A protein surface built from strands and loops poses a problem of exchange. Any binder must strip water from apolar, polar and charged groups lying side by side, and must offer each a partner that repays the loss. Here the surface belongs to a condensation domain-containing protein from Granulicella mallensis, and the binder is a nanobody of 114 residues.

The target sequence is: MQQSAEKSIWIGMAAVKPRPGSETLSGSVSGAFVNVLTWASDSFEFREKAKELMDYLALDLIGVEDEEPLSERQKTGDMEPDITQIALEMKDNLRSIRYTTFHTWTETNA

The starting nanobody is: DVQLQESGGGLVQAGGSLRLSCAASGSLSRGFLRGWWRQAPGKEREFVARIIGSRYKTLADSVKGRFTISIDSAENTLALQMNRLKPEDTAVYYCFARGSKSYWGQGTQVTVSS

Here is the predicted structure of the unmutated complex.
């Protein structure tokens, strides 16, 4: 039986900055963006879970954009390579919060 | 693969304005880093502006207050509004996008005359 009839897998972009001591982002990185996937019923729950993930990773969450049900994203075909496999793994764990590759930047470089 | 195409370049007198656009042929993931670089004759390519997602913007000090970078989400196009143009802004302007790979446009010439 599904947990809550209204939850589905959501995807969204998180923009983050490293905290002092973070091992997830190192070197001269000023910030990064990453896609986050989690079970959620709405954008608010998605953002709460994204914040929880980033706190665990010792990253400051500076914004979330384009969060939506993964089913809506799949209609466009515009997805990173591993998203389908990640979503399959998530179907067996309704509490999982997953993420893709971090894409980093510095102040003046792409 | 993604291909980027700039448009909107041209010749304008100092004090004038131009708006550059960059269209992608192919799919770009949302949340890509996108931006504009420029290269004047005899100089190295230099950073002009960058946007992460739709709102996290950085502009070079030399263009702050004069240039604005934006994304048209309906058209998925990157724009650079250039106001109060100076002869020093004369350059080829390149669109850039980065996700798992980096992509550069072919460039569009901007010439600012006195």
């Amino acid at each position: 039986m599904q947990q809550s009839a209204e939850k589905s897998i959501w995807i969204g972009m998180a923009a983050v900055k490293p905290r002092p001591g973070s091992e997830t982002l190192s070197g001269s990185v000023s910030g990064a963006f990453v896609n986050v996937l989690t079970w959620a019923s709405d954008s608010f729950e998605f953002r709460e879970k994204a914040k929880e993930l980033m706190d665990y990773l010792a990253l400051d969450l500076i914004g979330v954009e384009d969060e939506e049900p993964l089913s809506e994203r799949q209609k466009t075909g515009d997805m990173e390579p591993d998203i389908t496999q990640i979503a399959l793994e998530m179907k067996d764990n309704l509490r999982s919060i997953r993420y893709t590759t971090f894409h980093t930047w510095t102040e003046t470089n792409a | 693969d993604v291909q980027l195409q700039e448009s909107g370049g041209g010749l304008v007198q100092a004090g004038g304005s131009l708006r550059l656009s960059c269209a992608a042929s192919g799919s770009l993931s949302r949340g890509f880093l996108r931006g504009w670089w420029r290269q004047a004759p005899g100089k190295e390519r230099e950073f002009v502006a960058r946007i992460i997602g739709s709102r996290y913007k950085t502009l070079a000090d030399s263009v702050k207050g004069r240039f604005t970078i934006s994304i048209d989400s309906a058209e998925n196009t990157l724009a650079l509004q250039m106001n109060r143009l100076k002869p020093e802004d004369t350059a080829v302007y390149y669109c850039f996008a980065r996700g798992s790979k980096s992509y550069w446009g072919q460039g569009t010439q901007v010439t600012v005359s006195s």

Every structure and every change in binding described here comes from computation, and none has been measured. Residues are numbered sequentially along each chain, not by an antibody scheme. Each trial mutates the best nanobody so far, called the template, and is judged against it. The first template is the starting design, which has no reliably modelled position on the target.

Trial 1 introduces G31M in CDR1 and R50H in CDR2, neither of which has former contacts that can be assigned. Predicted affinity worsens. The variant also lacks a dependable pose, so the structure offers no explanation, and the template stands.

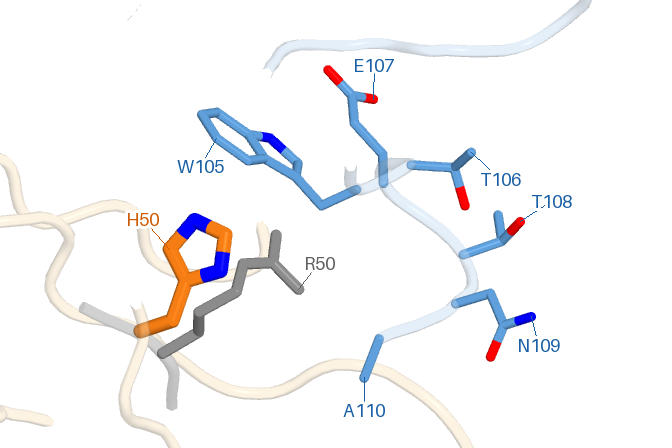
R50H is shown near target W105 to A110, with the old side chain gray, the new one orange and the target's residues blue. Here and below, any dashes link polar atoms that lie close in one sampled model; the description keeps to bonds found in a majority of the models.

Trial 2 makes L33M in CDR1 and T58E in CDR2, again with no known contacts to give up. The pair appears in the model to boost binding and becomes the template. A pose now emerges in which binder M33 lies against target F33 and W105, while binder E58 forms a salt bridge with target K17. A flexible apolar chain on aromatic rings and an acid beside a lysine are both plausible anchors, although their shares cannot be separated.

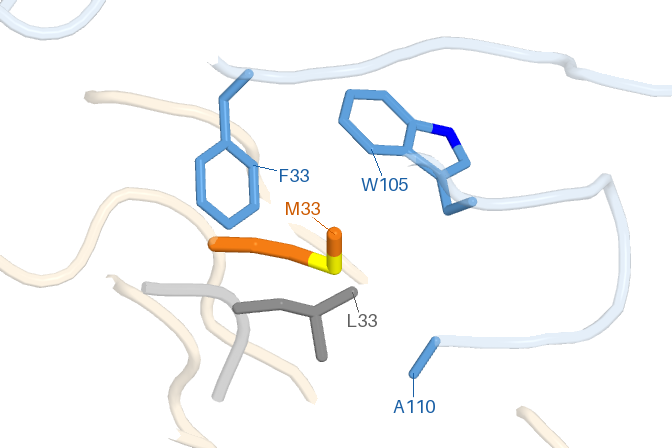
L33M is shown with target F33, W105 and A110.

Trial 3 combines S29N, F32H, I52F and S100H. In the template, binder S29 has no lasting contact, F32 grazes target F33, I52 rests on target W105, and S100 grazes target E80. The predicted hold on the target loosens. The pose becomes uncertain again, leaving the cause unresolved, and the mutations are dropped.

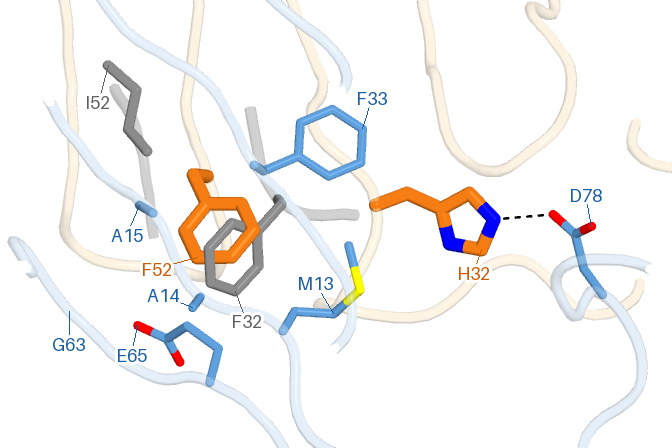
I52F and F32H are shown with target M13, A15, F33 and E65.

Trial 4 brings F32W, G53L, R98M and S100Y. Binder F32, G53 and S100 only brush target F33, E65 and E80, respectively, while R98 in CDR3 hydrogen-bonds to the backbone of target T104 and A110. The set is a predicted gain for binding, and all four are carried forward. In a shifted pose, W32 covers target M13, F33 and H103, and L53 meets target A15, F33, V64 and E65. M98 lies along target F33 and H103 to W105, and Y100 reaches target E80 and H103. Binder R50 gains a salt bridge to target E107, while binder R30 loses one to target E68. Broader burial of apolar surface around target F33 probably explains the improvement.

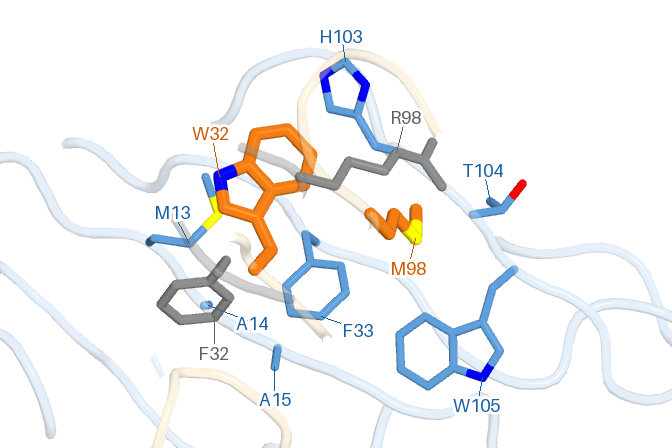
R98M and F32W are shown with target M13, F33, H103, T104 and W105.

Trial 5 tests W32M, R50L, L53Y and Y100D, replacing three of those newly packed side chains and the arginine paired with target E107. Computed affinity falls sharply, and the template is kept. M32 and D100 find no stable partner, and L50 exchanges the salt bridge for packing on target W105. Y53 touches target M13 and D66 and hydrogen-bonds to target N35, but leaves A15 and F33. The new contacts seem a poor return for the packing surrendered.

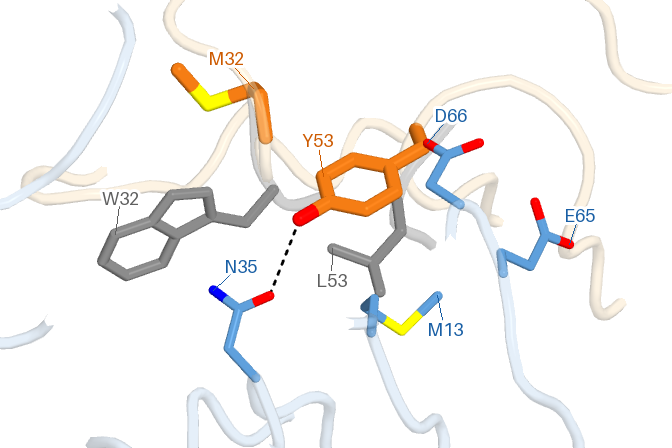
L53Y and W32M are shown with target M13, N35, E65 and D66, with the old binder laid onto the new pose.

Trial 6 makes W32Y and L53V, shrinking two side chains that share target F33. The modelling suggests that this compromises binding, so neither is retained. Y32 keeps target M13 and F33 and hydrogen-bonds to target D66, but no longer reaches H103. V53 touches only target G63 and E65. Valine is one carbon shorter than leucine and may be unable to extend to the apolar pair of target A15 and F33.

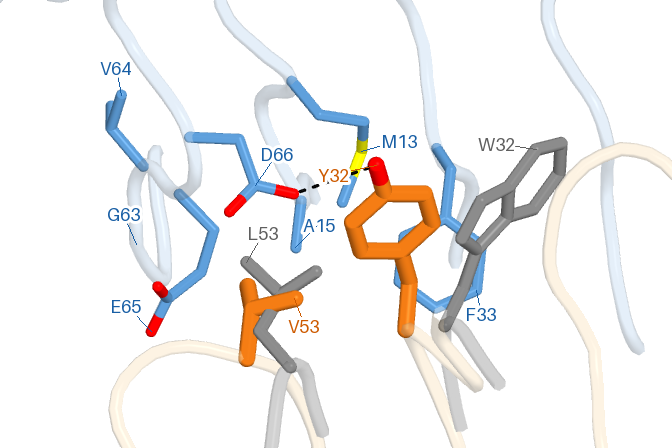
L53V and W32Y are shown with target M13, A15, F33, E65 and D66.

Trial 7 joins W32Y to R50K, I52L and Y100R. Binder W32 and Y100 both contact target H103, R50 pairs with target E107, and I52 sits on target F33, I62 and W105. The modelled grip loosens greatly, and the set is discarded. The pose moves, K50 makes no salt bridge, and L52 exchanges target I62 for H103. Y32 again bonds to target D66, while R100 pairs with target E68 but lies near the like charge of target R73. Even chemically conservative replacements may disturb a fit that depends on shape and reach.

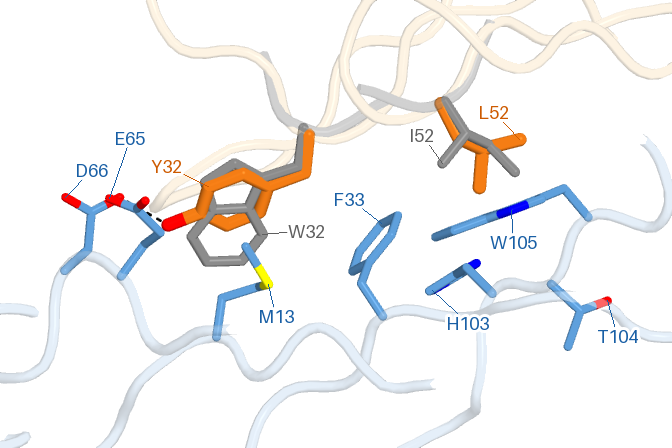
I52L and W32Y are shown with target F33, D66, H103 and W105, with the old binder laid onto the new pose.

Trial 8 pairs R30T with L53V. Binder R30 only skims target D66, whereas L53 spans target A15, F33, V64 and E65. The result is a large predicted loss, and the template stays. T30 has no lasting partner, and V53 retains only target E65. Valine again misses the apolar pair, although removing a positive charge near an acidic loop may also contribute.

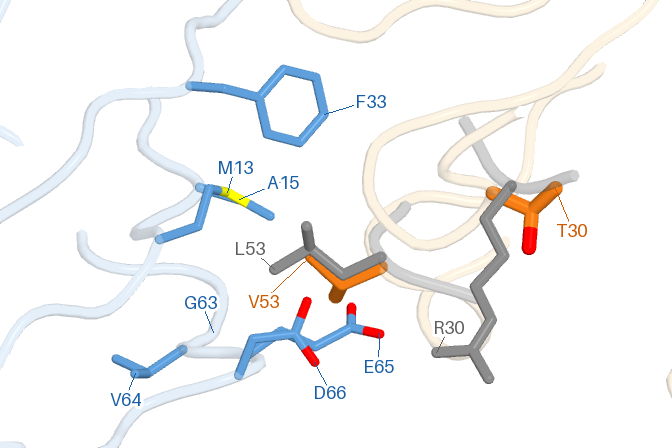
L53V and R30T are shown with target A15, F33, V64, E65 and D66.

Trial 9 introduces R55S in CDR2 and S102N in CDR3. Binder R55 lies close to target R47, another positive charge, and S102 has no regular contact. Predicted affinity improves, and this variant becomes the template. Neither new residue engages the target steadily, but neighboring binder S54 gains hydrogen bonds to target E65, one involving backbone. Relief of repulsion may let CDR2 settle, though a contribution from S102N cannot be excluded.

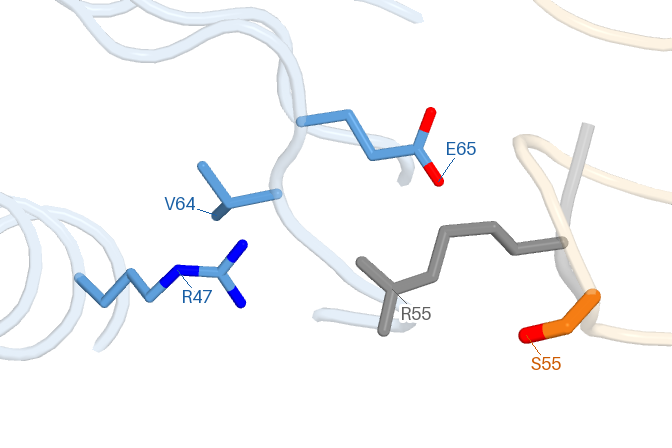
R55S is shown with target R47, V64 and E65.

Trial 10 makes W32R and E58D, altering the ring that covers target M13, F33 and H103 and the acid paired with target K17. In the model, binding appears severely compromised, and both are rejected. R32 still touches target M13 and F33 but loses H103. D58 forms no salt bridge and instead lies near target E107, a like charge. Aspartate's shorter reach plausibly matters, as may the exchange of a broad ring for a charged chain.

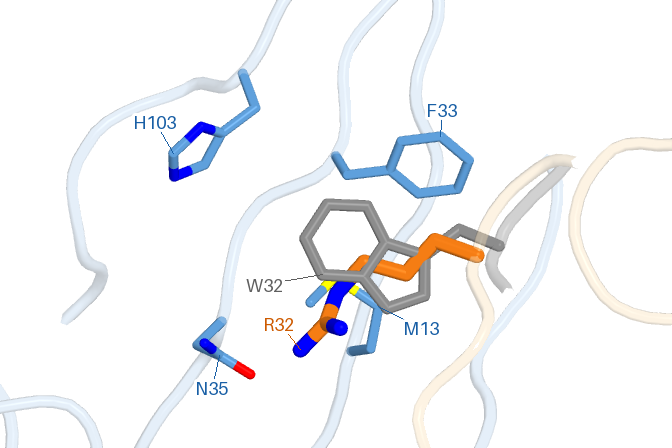
W32R is shown with target M13, F33, N35 and H103.

Trial 11 tests L53Q and Y100H. In the current template, L53 contacts target A15, F33, G63 and E65, while Y100 rests on target E80 and hydrogen-bonds to target N35. The computed hold weakens considerably, so the template is unchanged. Q53 keeps most of leucine's neighbors and bonds to the backbone of target M13, but H100 loses steady contact. Burying a polar amide may be costly, and histidine probably lacks tyrosine's reach.

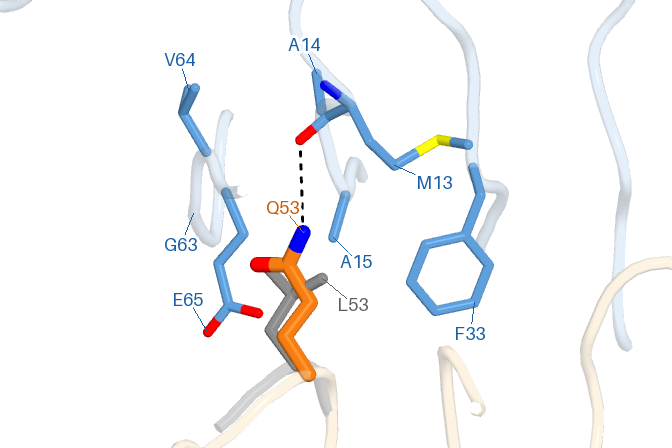
L53Q is shown with target M13, A15, F33 and E65.

Trial 12 combines R30W, L53F, F96S and M98E. Besides the leucine's contacts, these involve binder R30's salt bridge to target D66, F96's packing on target A110, and M98's on target F33 and H103 to W105. The combination is a heavy loss for predicted binding and is set aside. F53 touches more of the target than leucine does, but W30, S96 and E98 all disengage. Any benefit of the larger ring is apparently outweighed by the three vacated positions.

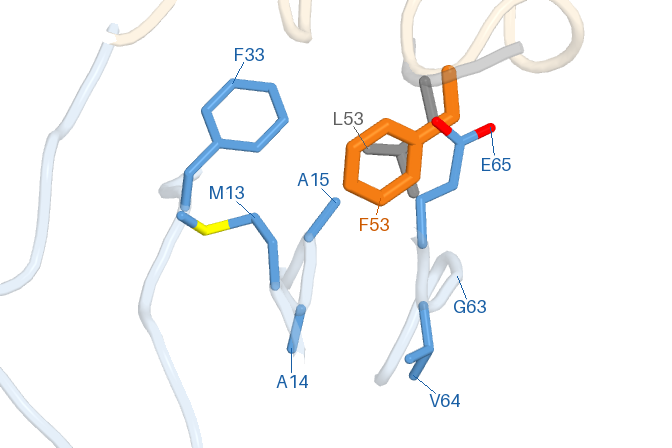
L53F is shown with target M13 to A15, F33 and G63 to E65.

Trial 13 makes I52M and E58R, where the isoleucine lies on target F33, I62 and W105 and the glutamate pairs with target K17. Modelled affinity worsens greatly, and neither is kept. No trustworthy pose remains. Placing a positive charge opposite lysine is a likely cause, but the methionine may share responsibility.

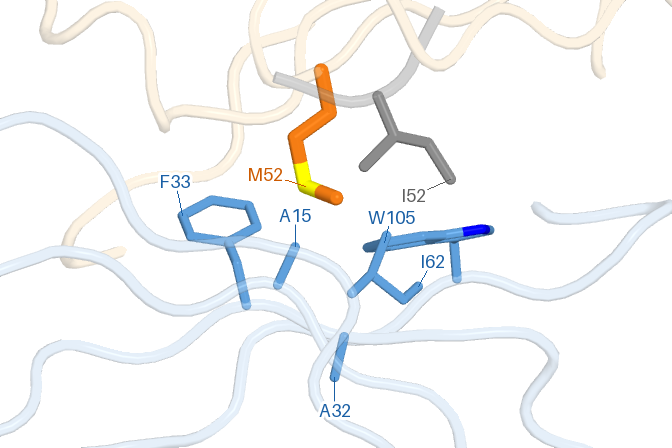
I52M is shown with target A15, F33, I62 and W105.

Trial 14 brings S29L, R34V, K57I and M98R. Of the old residues only M98 engages the target consistently, along F33 and H103 to W105. The calculation points to badly compromised binding, and the template stands. The first three positions remain unengaged, while R98 bonds to the backbone of target T104 and touches target A110, leaving the aromatic residues. Binder R30 and R50 also lose their salt bridges. Together with trials 4 and 12, this suggests that position 98 suits an apolar chain better than either charge.

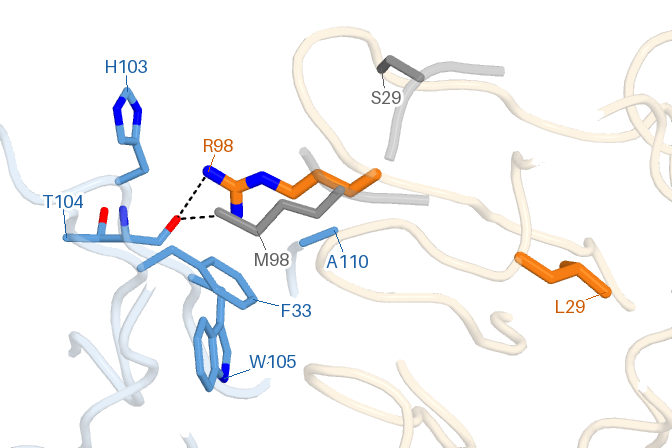
M98R and S29L are shown with target F33, H103, T104, W105 and A110.

Trial 15 introduces I52R and Y56T, replacing two CDR2 residues that both lean on target I62. The predicted hold slackens drastically, and the pair is dropped. The variant cannot be placed with confidence. A charge among apolar neighbors and the loss of a ring are both reasonable suspects.

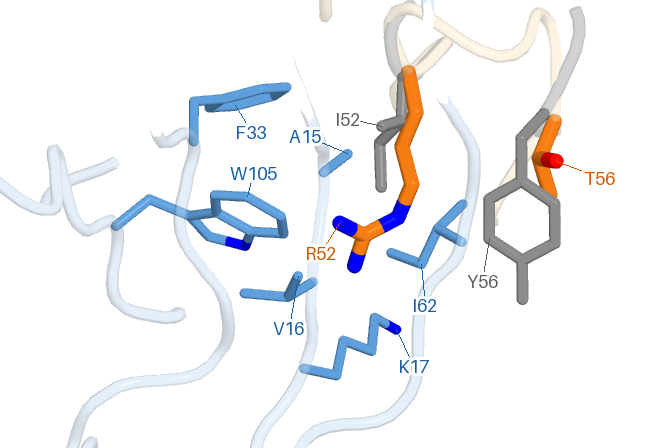
I52R and Y56T are shown with target K17, F33, I62 and W105, with the variant laid onto the earlier design's pose.

Trial 16 tests L53R and S54Y, at the leucine covering target A15 and F33 and the serine hydrogen-bonded to target E65. This is a major computed loss for binding, and the template is retained. Again there is no reliable pose. Although arginine could in principle pair with target E65, two bulky replacements may not fit this closely packed stretch.

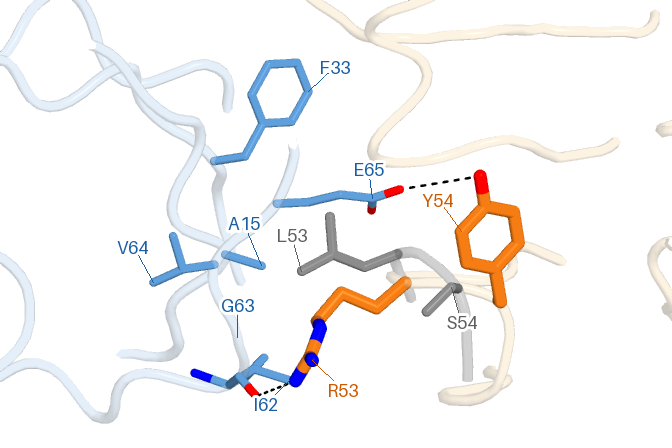
L53R and S54Y are shown with target A15, F33 and I62 to E65.

Trial 17 combines W32K, L53F, K57T and Y100S. Binder W32 and L53 share target F33, Y100 contacts target N35 and E80, and K57 has no fixed partner. Predicted affinity drops steeply, and none is adopted. K32 loses target H103, S100 and T57 make no lasting contact, and binder S54 loses its bonds to target E65. F53 again spreads widely, yet seemingly cannot offset these losses; its own merit remains unknown.

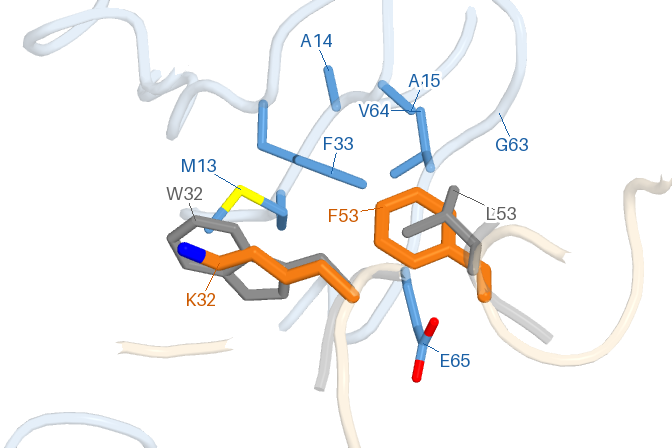
L53F and W32K are shown with target M13, A15, F33 and E65.

Trial 18 makes R30Y and L53G, removing the arginine paired with target D66 and the leucine over target A15 and F33. Binding appears much weaker in the model, so the template stays. Y30 finds no partner, and G53 merely brushes target E65. The variant probably pays for both a lost ion pair and uncovered apolar surface.

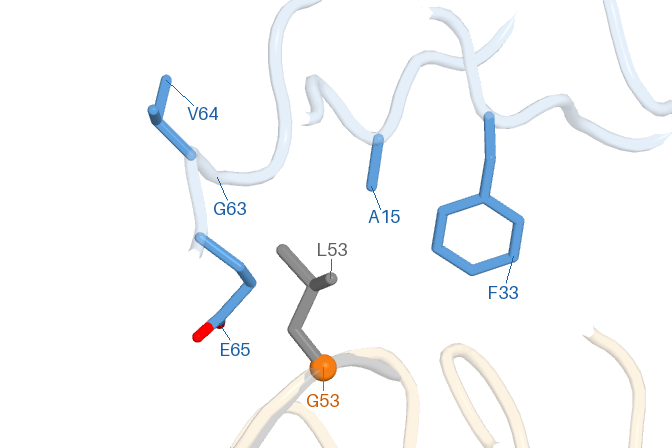
L53G is shown with target A15, F33 and G63 to E65.

Trial 19 pairs I52V with Y56G, trimming both side chains that contact target I62. The hold is predicted to loosen greatly, and the mutations are rejected. V52 keeps target F33 and W105, but neither position now reaches target I62. Binder R30 gains a salt bridge to target E68, apparently to little avail. Lost packing is a likely cost, and glycine may also make CDR2 more mobile.

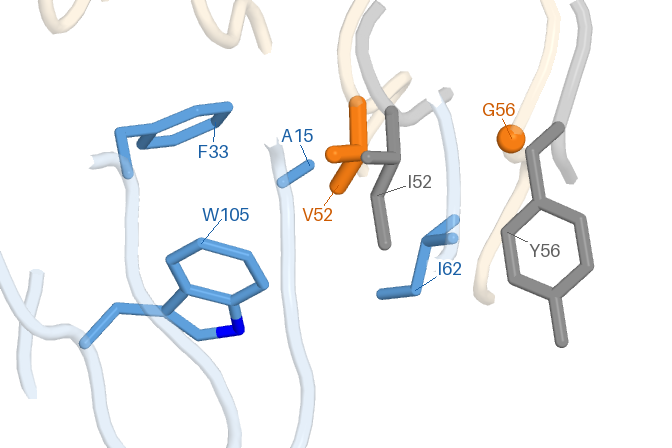
I52V and Y56G are shown with target A15, F33, I62 and W105.

The best design is therefore that of trial 9, carrying F32W, L33M, G53L, R55S, T58E, R98M, S100Y and S102N. It is predicted to bind far better than the start, with an interface modelled at moderate confidence.

Its sequence is: DVQLQESGGGLVQAGGSLRLSCAASGSLSRGWMRGWWRQAPGKEREFVARIILSSYKELADSVKGRFTISIDSAENTLALQMNRLKPEDTAVYYCFAMGYKNYWGQGTQVTVSS

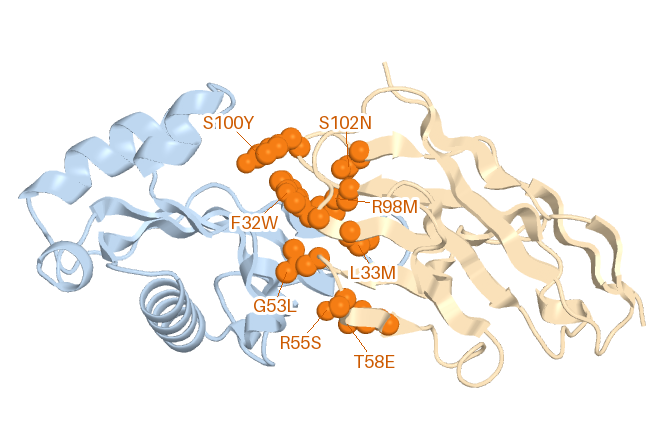
The final complex is shown with the target pale blue, the binder pale orange and the side chains that differ from the start as orange spheres.

Because no mutation is tested alone, the preferences of individual positions remain inferences. The predictions chiefly favor apolar cover of target F33 and its neighbors from all three CDRs. This means a broad ring at binder position 32, where tryptophan reaches target M13 and H103, and methionines at 33 and 98 against target F33 and W105. Isoleucine at 52 and tyrosine at 56 cover target I62, leucine at 53 extends to target A15, and binder W37, F96 and W104 gather around target A110.

Around this core, the predictions favor polar partners of suitable length: binder E58 for target K17, R50 for E107, R30 for D66, S54 for E65 and Y100 for N35. They disfavor charges at binder positions 32, 52, 53 and 98, shorter side chains at 52, 53, 56, 58 and 100, and a positive charge facing target R47. In these models, a new hydrogen bond or salt bridge seldom appears to repay the loss of apolar packing.